# Changing a nanobody against haloacid dehalogenase

The binder covers a patch of haloacid dehalogenase that runs from a helix end and its adjoining loop, across a second helix, to a short strand and the tip of a third helix. All structures and binding effects here are computed, not measured, and may be mistaken.

Target sequence: MTTPSSNWRPKAIIFDLLTALLDSWALWDASITSTGAEEAQIWRKRYLELTFGTGAYVPYEQLVHKAAQDVGLAESAPRTLLENWGKLQPWPEVVQVLEQLRLQGYRLGVVTNCSQRLGTIAAGIAGNFDAVVTAEESGFYKPSKQAYQAILTAMGVQAQDVLFVAGSPGDVEGATNASMKVVWHNKIGLPRKGQSVPLREATSLDDALLGFM

Starting nanobody: QVQLVESGGGSVQAGGSLRLSCAASGSSLDIVSMAWFRQAPGKGREGVAVIGSNTYYLDAVKGRFTISQDNAKNTLYLQMNSLKPEDTAMYYCAALVMRRISGGGTGYTYRAYWGQGTQVTVSS

Here is the predicted structure of the unmutated complex.
Amino acid sequence: MTTPSSNWRPKAIIFDLLTALLDSWALWDASITSTGAEEAQIWRKRYLELTFGTGAYVPYEQLVHKAAQDVGLAESAPRTLLENWGKLQPWPEVVQVLEQLRLQGYRLGVVTNCSQRLGTIAAGIAGNFDAVVTAEESGFYKPSKQAYQAILTAMGVQAQDVLFVAGSPGDVEGATNASMKVVWHNKIGLPRKGQSVPLREATSLDDALLGFM
Amino acid sequence: QVQLVESGGGSVQAGGSLRLSCAASGSSLDIVSMAWFRQAPGKGREGVAVIGSNTYYLDAVKGRFTISQDNAKNTLYLQMNSLKPEDTAMYYCAALVMRRISGGGTGYTYRAYWGQGTQVTVSS
Repeated sequence: MTTPSSNWRPKAIIFDLLTALLDSWALWDASITSTGAEEAQIWRKRYLELTFGTGAYVPYEQLVHKAAQDVGLAESAPRTLLENWGKLQPWPEVVQVLEQLRLQGYRLGVVTNCSQRLGTIAAGIAGNFDAVVTAEESGFYKPSKQAYQAILTAMGVQAQDVLFVAGSPGDVEGATNASMKVVWHNKIGLPRKGQSVPLREATSLDDALLGFM
Repeated sequence: QVQLVESGGGSVQAGGSLRLSCAASGSSLDIVSMAWFRQAPGKGREGVAVIGSNTYYLDAVKGRFTISQDNAKNTLYLQMNSLKPEDTAMYYCAALVMRRISGGGTGYTYRAYWGQGTQVTVSS
């Protein structure tokens, strides 16, 4: 698999939402009343394990609560997070980057491990997309192949014509196994997992998408 | 195409009320959810309320704002009571619309449509 060049240009770019485009982890941190930064990190790690490990859709909010319970957080933490979901914010460059990609003619889509109602809010905060598919709508959490097939079908594209922008290692594996080329916007420094190697891993969205804008 | 037109914004003193409306129009409206967002100058857009299979309210407006819809008229409402200066913002209506994808397979696209916004100003 070659590094992206002037010879290859995808028809569509599909994004993870809650990590790749949104600084959602800041809201998770703010939702814990204790001062333990490690507690938020453990909660977010458990949450990723649950959402990427569940397969068929189980209500997203239940998994957020279960992750908090599993790591010993009070119920106030997930309640506060979900009650303030509307205050999610994109990473600083995201709004500009998405606009530049649209001006370059890319179709933009999202596939996200989220409920319909929370995914509607999060996607609206991040930008305008040609398609948005949540785990509730597809019936499956990523990395299930059905989740990636749902967004490909919704956009009317084949996997080989897509660049996928991952936020977590679960999507690096999942999108690669779904035959998409993957770049990893790893702003928060999550460790690699699995066998798949993205075309590029970068700590800013601009750098992850270098050569495509 | 789906078109959303907001109305009902204006200026009001703190403690007052306003009712925002959002009229949705277009052929074949398969609206899955509708939402209100707001954006104050120099701040990011935030999600205020969503109506769909479940209702969401931002904590800061809970108990003061009520989202509702009239399906017969394809109109979304936001009743805003006990308004505060921090509620001052441009308010946007959004709709998530499901459309069937033609061309040999089954599937749906979910696309968000936005109104132009209506200004709400709350003076102390």

Numbering is sequential along each chain, not by an antibody scheme. The binder's CDR2 meets target residues E83 to K87, its framework lies against target I121 and G124, and its CDR3 reaches target V132 and A154. Each round changes the parent sequence, the best binder so far.

## Round 1: Y56H/Y110G/R111K

Binder Y56 hydrogen-bonds to the backbone of target E83, W85 and G86 and rests against W85 and I121. Binder Y110 pairs backbones with target V132 and touches E137, while binder R111 grazes target F129 and D130. Does Y56H/Y110G/R111K improve predicted binding, or is it a liability?

Prediction: It's a severe liability. No reliable bound arrangement emerges. Losing either tyrosine's contacts could be responsible.

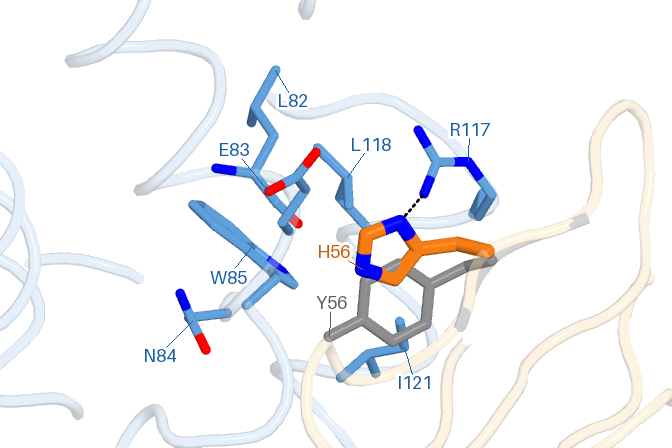
Y56H, with the old side chain gray, the new one orange, and target residues including E83, W85 and I121 blue. These views use one predicted model apiece and draw its polar contacts as dashes; some don't hold up in repeat predictions, and the text doesn't count them.

## Round 2: T106V

Binder T106, in CDR3, brushes target T153. Is T106V expected to hurt or help binding?

Prediction: It hurts. Valine keeps that faint contact, and binder R111 gains a salt bridge to target D130. However, binder Y56 loses hydrogen bonds to target E83 and W85, and binder K62 its salt bridge to E83. Nothing local explains these shifts.

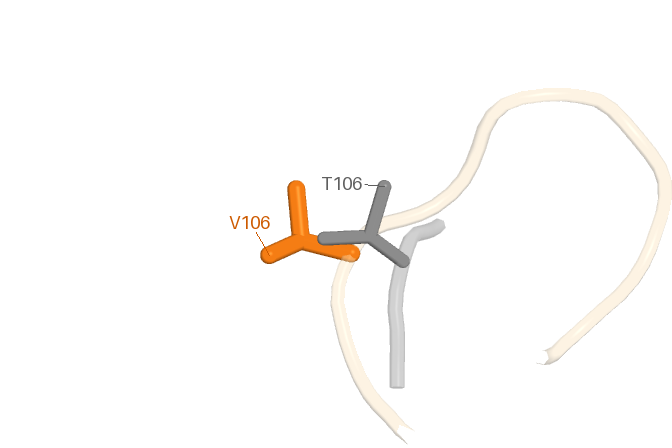
T106V, with no target residue near enough to draw.

## Round 3: Y56K/Y108Q/T109H

Binder Y56 bonds to the target backbone around W85. In CDR3, Y108 has no steady partner and T109 sits against target A154. Would Y56K/Y108Q/T109H tighten or loosen the modelled grip?

Prediction: Loosen it greatly. The binder finds no dependable placement. Flexible, charged lysine probably replaces the ring poorly, though the other changes may contribute.

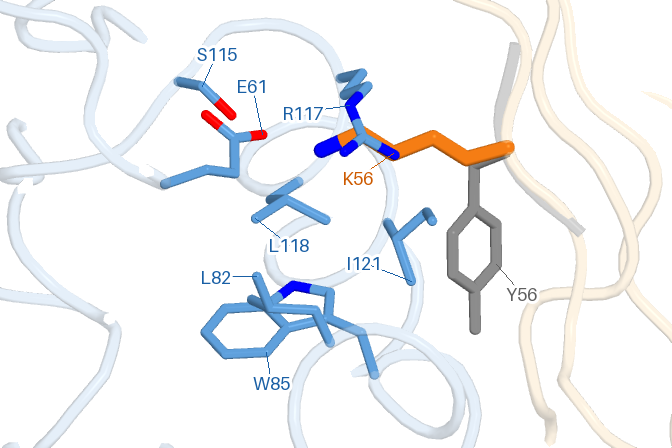
Y56K overlaid on the parent's bound position, near target W85, R117 and I121.

## Round 4: M98R

Binder M98, in CDR3, makes no lasting target contact. Is M98R predicted to render the binder less effective?

Prediction: No, more effective. Arginine has no steady partner either, but binder V50 now meets target R117, and binder Y110 target V133. The benefit may be indirect, through the loop's shape. M98R joins the parent sequence.

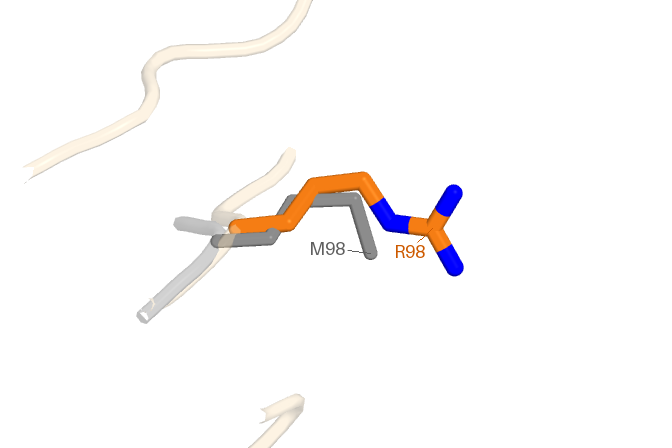
M98R, with no target residue in drawing range.

## Round 5: T106V

With R98 in place, binder T106 has no steady target contact. Does T106V improve computed binding here, or is it a liability?

Prediction: Neither; it's about neutral. Valine also stays unengaged and is not kept. Its earlier cost apparently depends on the surrounding sequence.

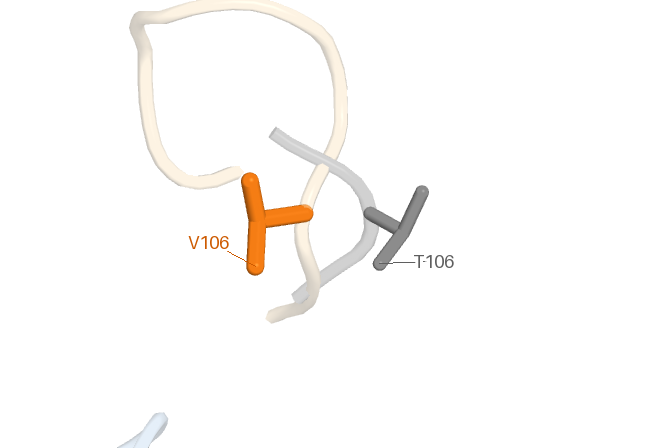
T106V, without any target residue close enough to show.

## Round 6: Y110K

Binder Y110 pairs backbones with target V132 and lies against V133 and E137. Does Y110K hurt or help predicted binding?

Prediction: It hurts. Lysine forms a salt bridge with target E137, and binder R45 gains a hydrogen bond to target Q89, but the V132 and V133 contacts disappear. So do those of binder S33, I101 and T109 with target T120, T153 and A154, respectively. The ring may seat CDR3 better than a charge pair can.

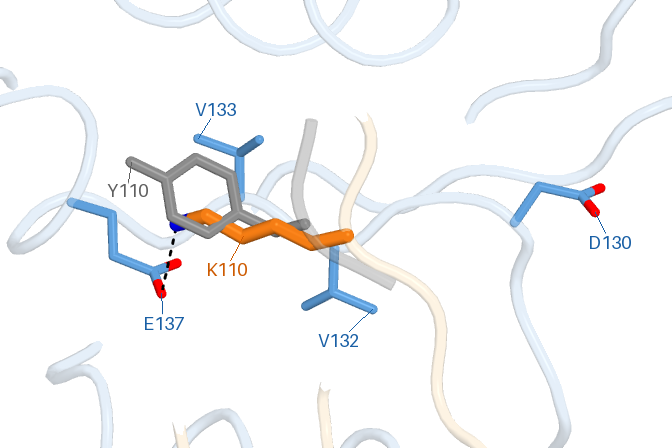
Y110K beside target V132, V133 and E137.

## Round 7: L58I

Binder L58, in CDR2, nestles against target N84, G86 and K87. Would L58I tighten or loosen the computed grip?

Prediction: Loosen it sharply. No convincing complex forms. Isoleucine is the same size but branches nearer the backbone, suggesting that shape matters against this loop.

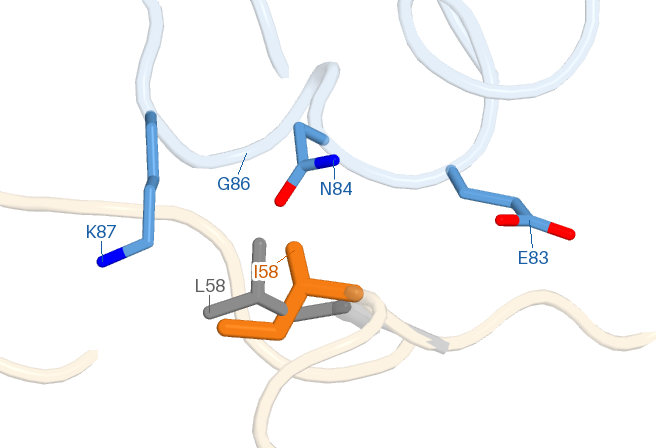
L58I overlaid on the parent's bound position, beside target N84, G86 and K87.

## Round 8: I101V/Y108S/T109S

Binder I101 touches target T153, while binder T109 rests on target A154, which binder Y108 only skims. Is I101V/Y108S/T109S expected to make the binder less effective?

Prediction: Yes, less effective. The smaller residues keep those contacts, and S109 adds a hydrogen bond to A154's backbone. Binder F37 gains target I125, while binder Y110 leaves target V133. Reduced nonpolar bulk may outweigh the new bond, but no single change can be blamed.

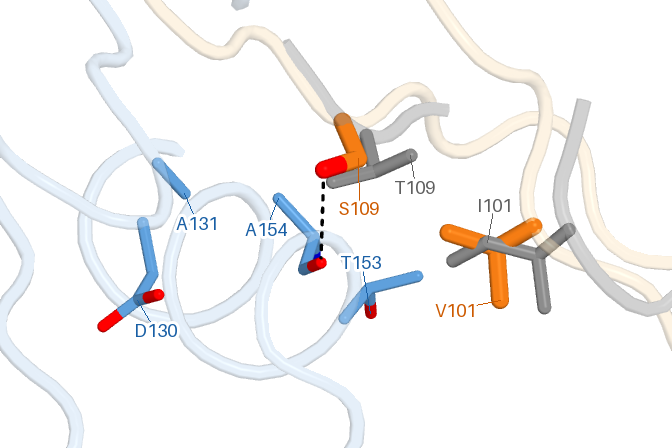
T109S and I101V near target D130, A131, T153 and A154.

## Round 9: Y56F

In the parent sequence, Y56 hydrogen-bonds to the backbone of target W85 and G86 and leans on W85 and I121. Does Y56F improve modelled binding, or is it a liability?

Prediction: It's a major liability. The binder's placement becomes uncertain. Only the hydroxyl is removed, so its hydrogen bonds appear central.

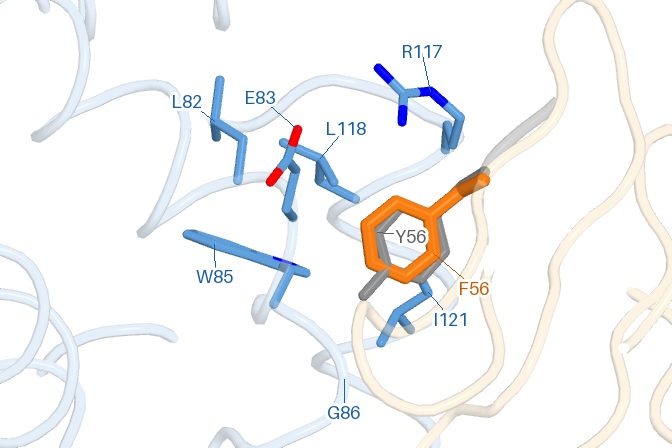
Y56F among target W85, G86 and I121.

## Round 10: A35N/N54W/Y110F

Binder A35, in CDR1, grazes target T120; N54, in CDR2, touches target R117; and Y110, in CDR3, lines the target strand at V132. Is A35N/N54W/Y110F predicted to hurt or help?

Prediction: It hurts badly. No trustworthy interface remains. Crowding at 35 or 54 is plausible, as is a cost from the missing hydroxyl at 110.

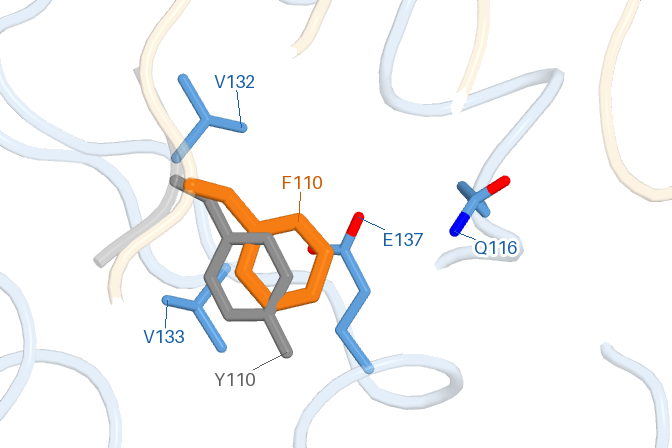
Y110F superimposed on the parent complex, near target V132, V133 and E137.

## Round 11: S33T/L58D/R111Q

Binder S33 hydrogen-bonds to target T120, binder L58 covers the target's G86 loop, and binder R111 touches target D130. Would S33T/L58D/R111Q tighten or loosen the predicted hold?

Prediction: Loosen it greatly. The binder has no clear seat. Aspartate replaces a nonpolar contact with a negative charge near target E83, a likely but unisolated cause.

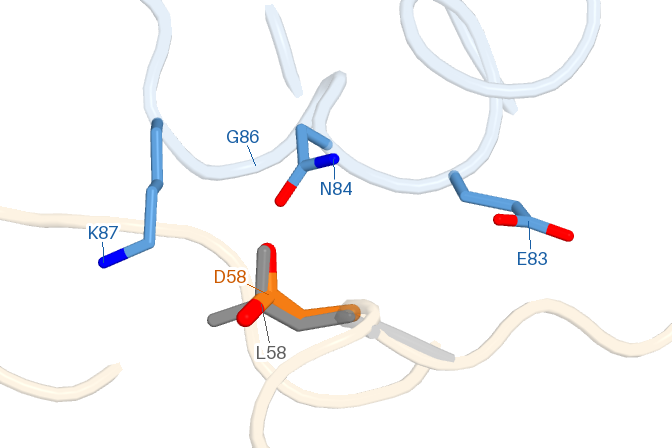
L58D superimposed on the parent complex, beside target E83, N84, G86 and K87.

## Round 12: A35S/Y56S/Y108W

Binder A35 and Y108 lightly touch target T120 and A154, respectively, and binder Y56 bonds to target W85 and G86. Does A35S/Y56S/Y108W weaken computed binding?

Prediction: Yes, by a wide margin. No well-defined complex results. Serine keeps a hydroxyl at 56 but probably lacks tyrosine's reach and packing; the accompanying changes may also matter.

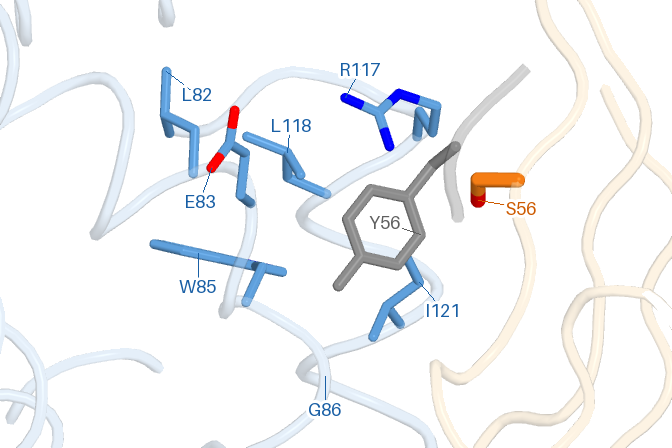
Y56S near target W85, G86 and I121.

## Round 13: I101N/Y110K/R111H

Binder I101, Y110 and R111 meet target T153, the V132 strand and D130, respectively. Does I101N/Y110K/R111H improve expected binding, or is it a liability?

Prediction: It's a serious liability. The binder cannot be placed reliably. Y110K is unfavorable alone, and disturbing more CDR3 contacts seems to compound the loss.

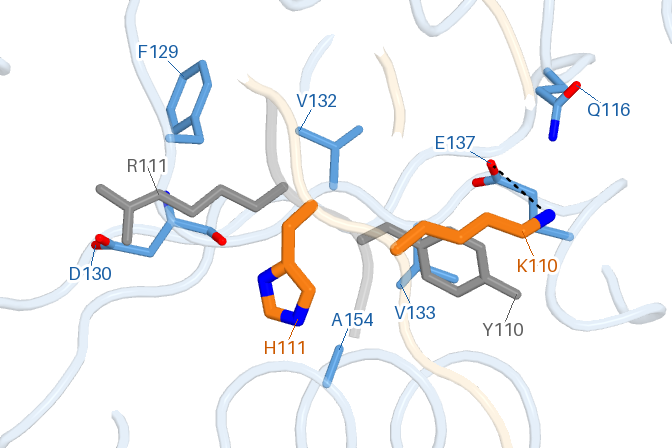
Y110K and R111H near target D130, V132 and E137.

## Round 14: L58Y/T109F/R111H

Binder L58, T109 and R111 rest against the target's G86 loop, A154 and D130, respectively. Does L58Y/T109F/R111H hurt or help modelled binding?

Prediction: It hurts greatly. No credible bound structure appears. Aromatic rings may be too bulky at 58 or 109, although the effects cannot be separated.

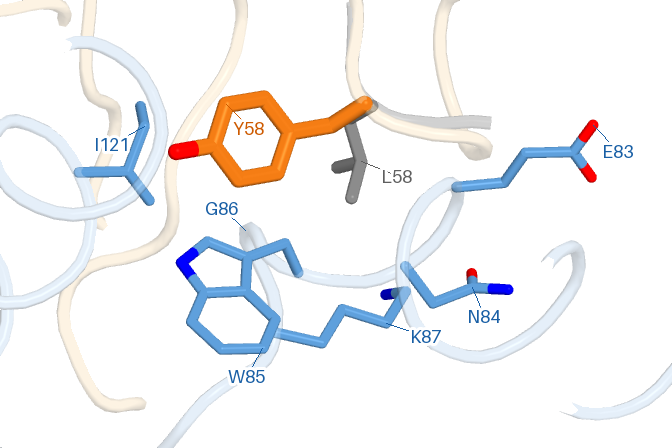
L58Y overlaid on the parent's bound position, by target N84, G86 and K87.

## Round 15: T109I

Binder T109 sits against target A154. Would T109I tighten or loosen the expected grip?

Prediction: Loosen it sharply. Isoleucine still touches A154, while binder Y110 loses target V133. Extra bulk or the missing hydroxyl may matter, but the contacts don't explain so large a drop.

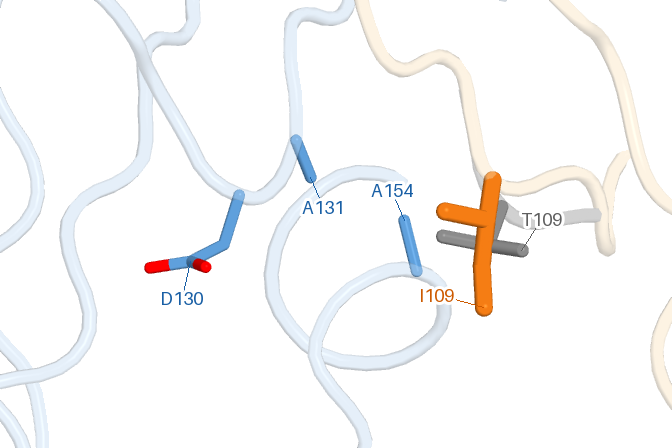
T109I beside target D130, A131 and A154.

## Round 16: S53T/T106V/A112L

Binder S53, in CDR2, skims target E136. In CDR3, T106 has no steady partner and A112 brushes target N128 and F129. Is S53T/T106V/A112L predicted to render the binder less effective?

Prediction: No, far more effective. T53 and V106 make no lasting contact, L112 lightly touches target T120, G124 and N128, and binder S33 loses its hydrogen bond to T120. Leucine may fill space beside the helix, but these faint contacts cannot establish the cause. All three changes are kept.

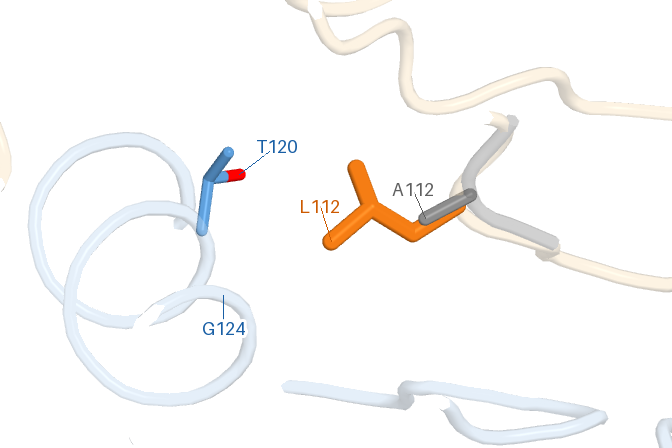
A112L next to target T120 and G124.

## What does this target want from a binder?

The best design overall carries S53T/M98R/T106V/A112L and is predicted to bind far better than the start, with a confidently modelled interface.

Final sequence: QVQLVESGGGSVQAGGSLRLSCAASGSSLDIVSMAWFRQAPGKGREGVAVIGTNTYYLDAVKGRFTISQDNAKNTLYLQMNSLKPEDTAMYYCAALVRRRISGGGVGYTYRLYWGQGTQVTVSS

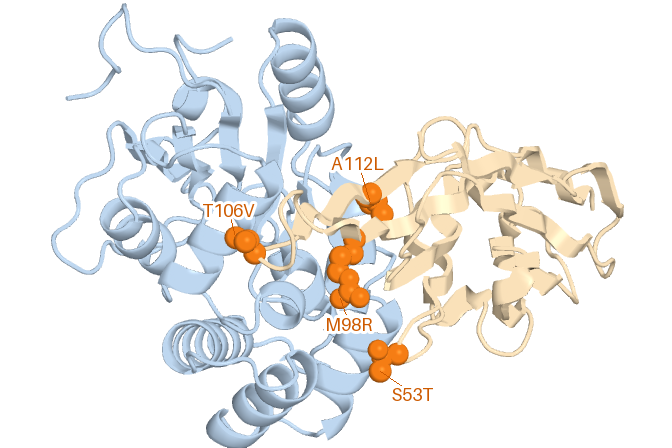
The whole final complex, target pale blue and binder pale orange, with changed side chains as orange spheres.

The predictions favor tyrosine at binder position 56, with its hydroxyl on the target's loop backbone, and leucine at 58 against the same loop. In CDR3 they favor tyrosine over lysine at 110, along the V132 strand, and threonine at 109, against target A154. Binder F37, V50 and W114 cover the target helix around I121, while binder K62 and R111 pair with target E83 and D130, though none is tested alone.

The predicted gains come from positions with little direct contact: arginine at 98, and T53, V106 and L112 as a group. The predictions argue against trading packing for a salt bridge at 110, and against assuming that modest swaps such as Y56F, L58I or T109I are safe.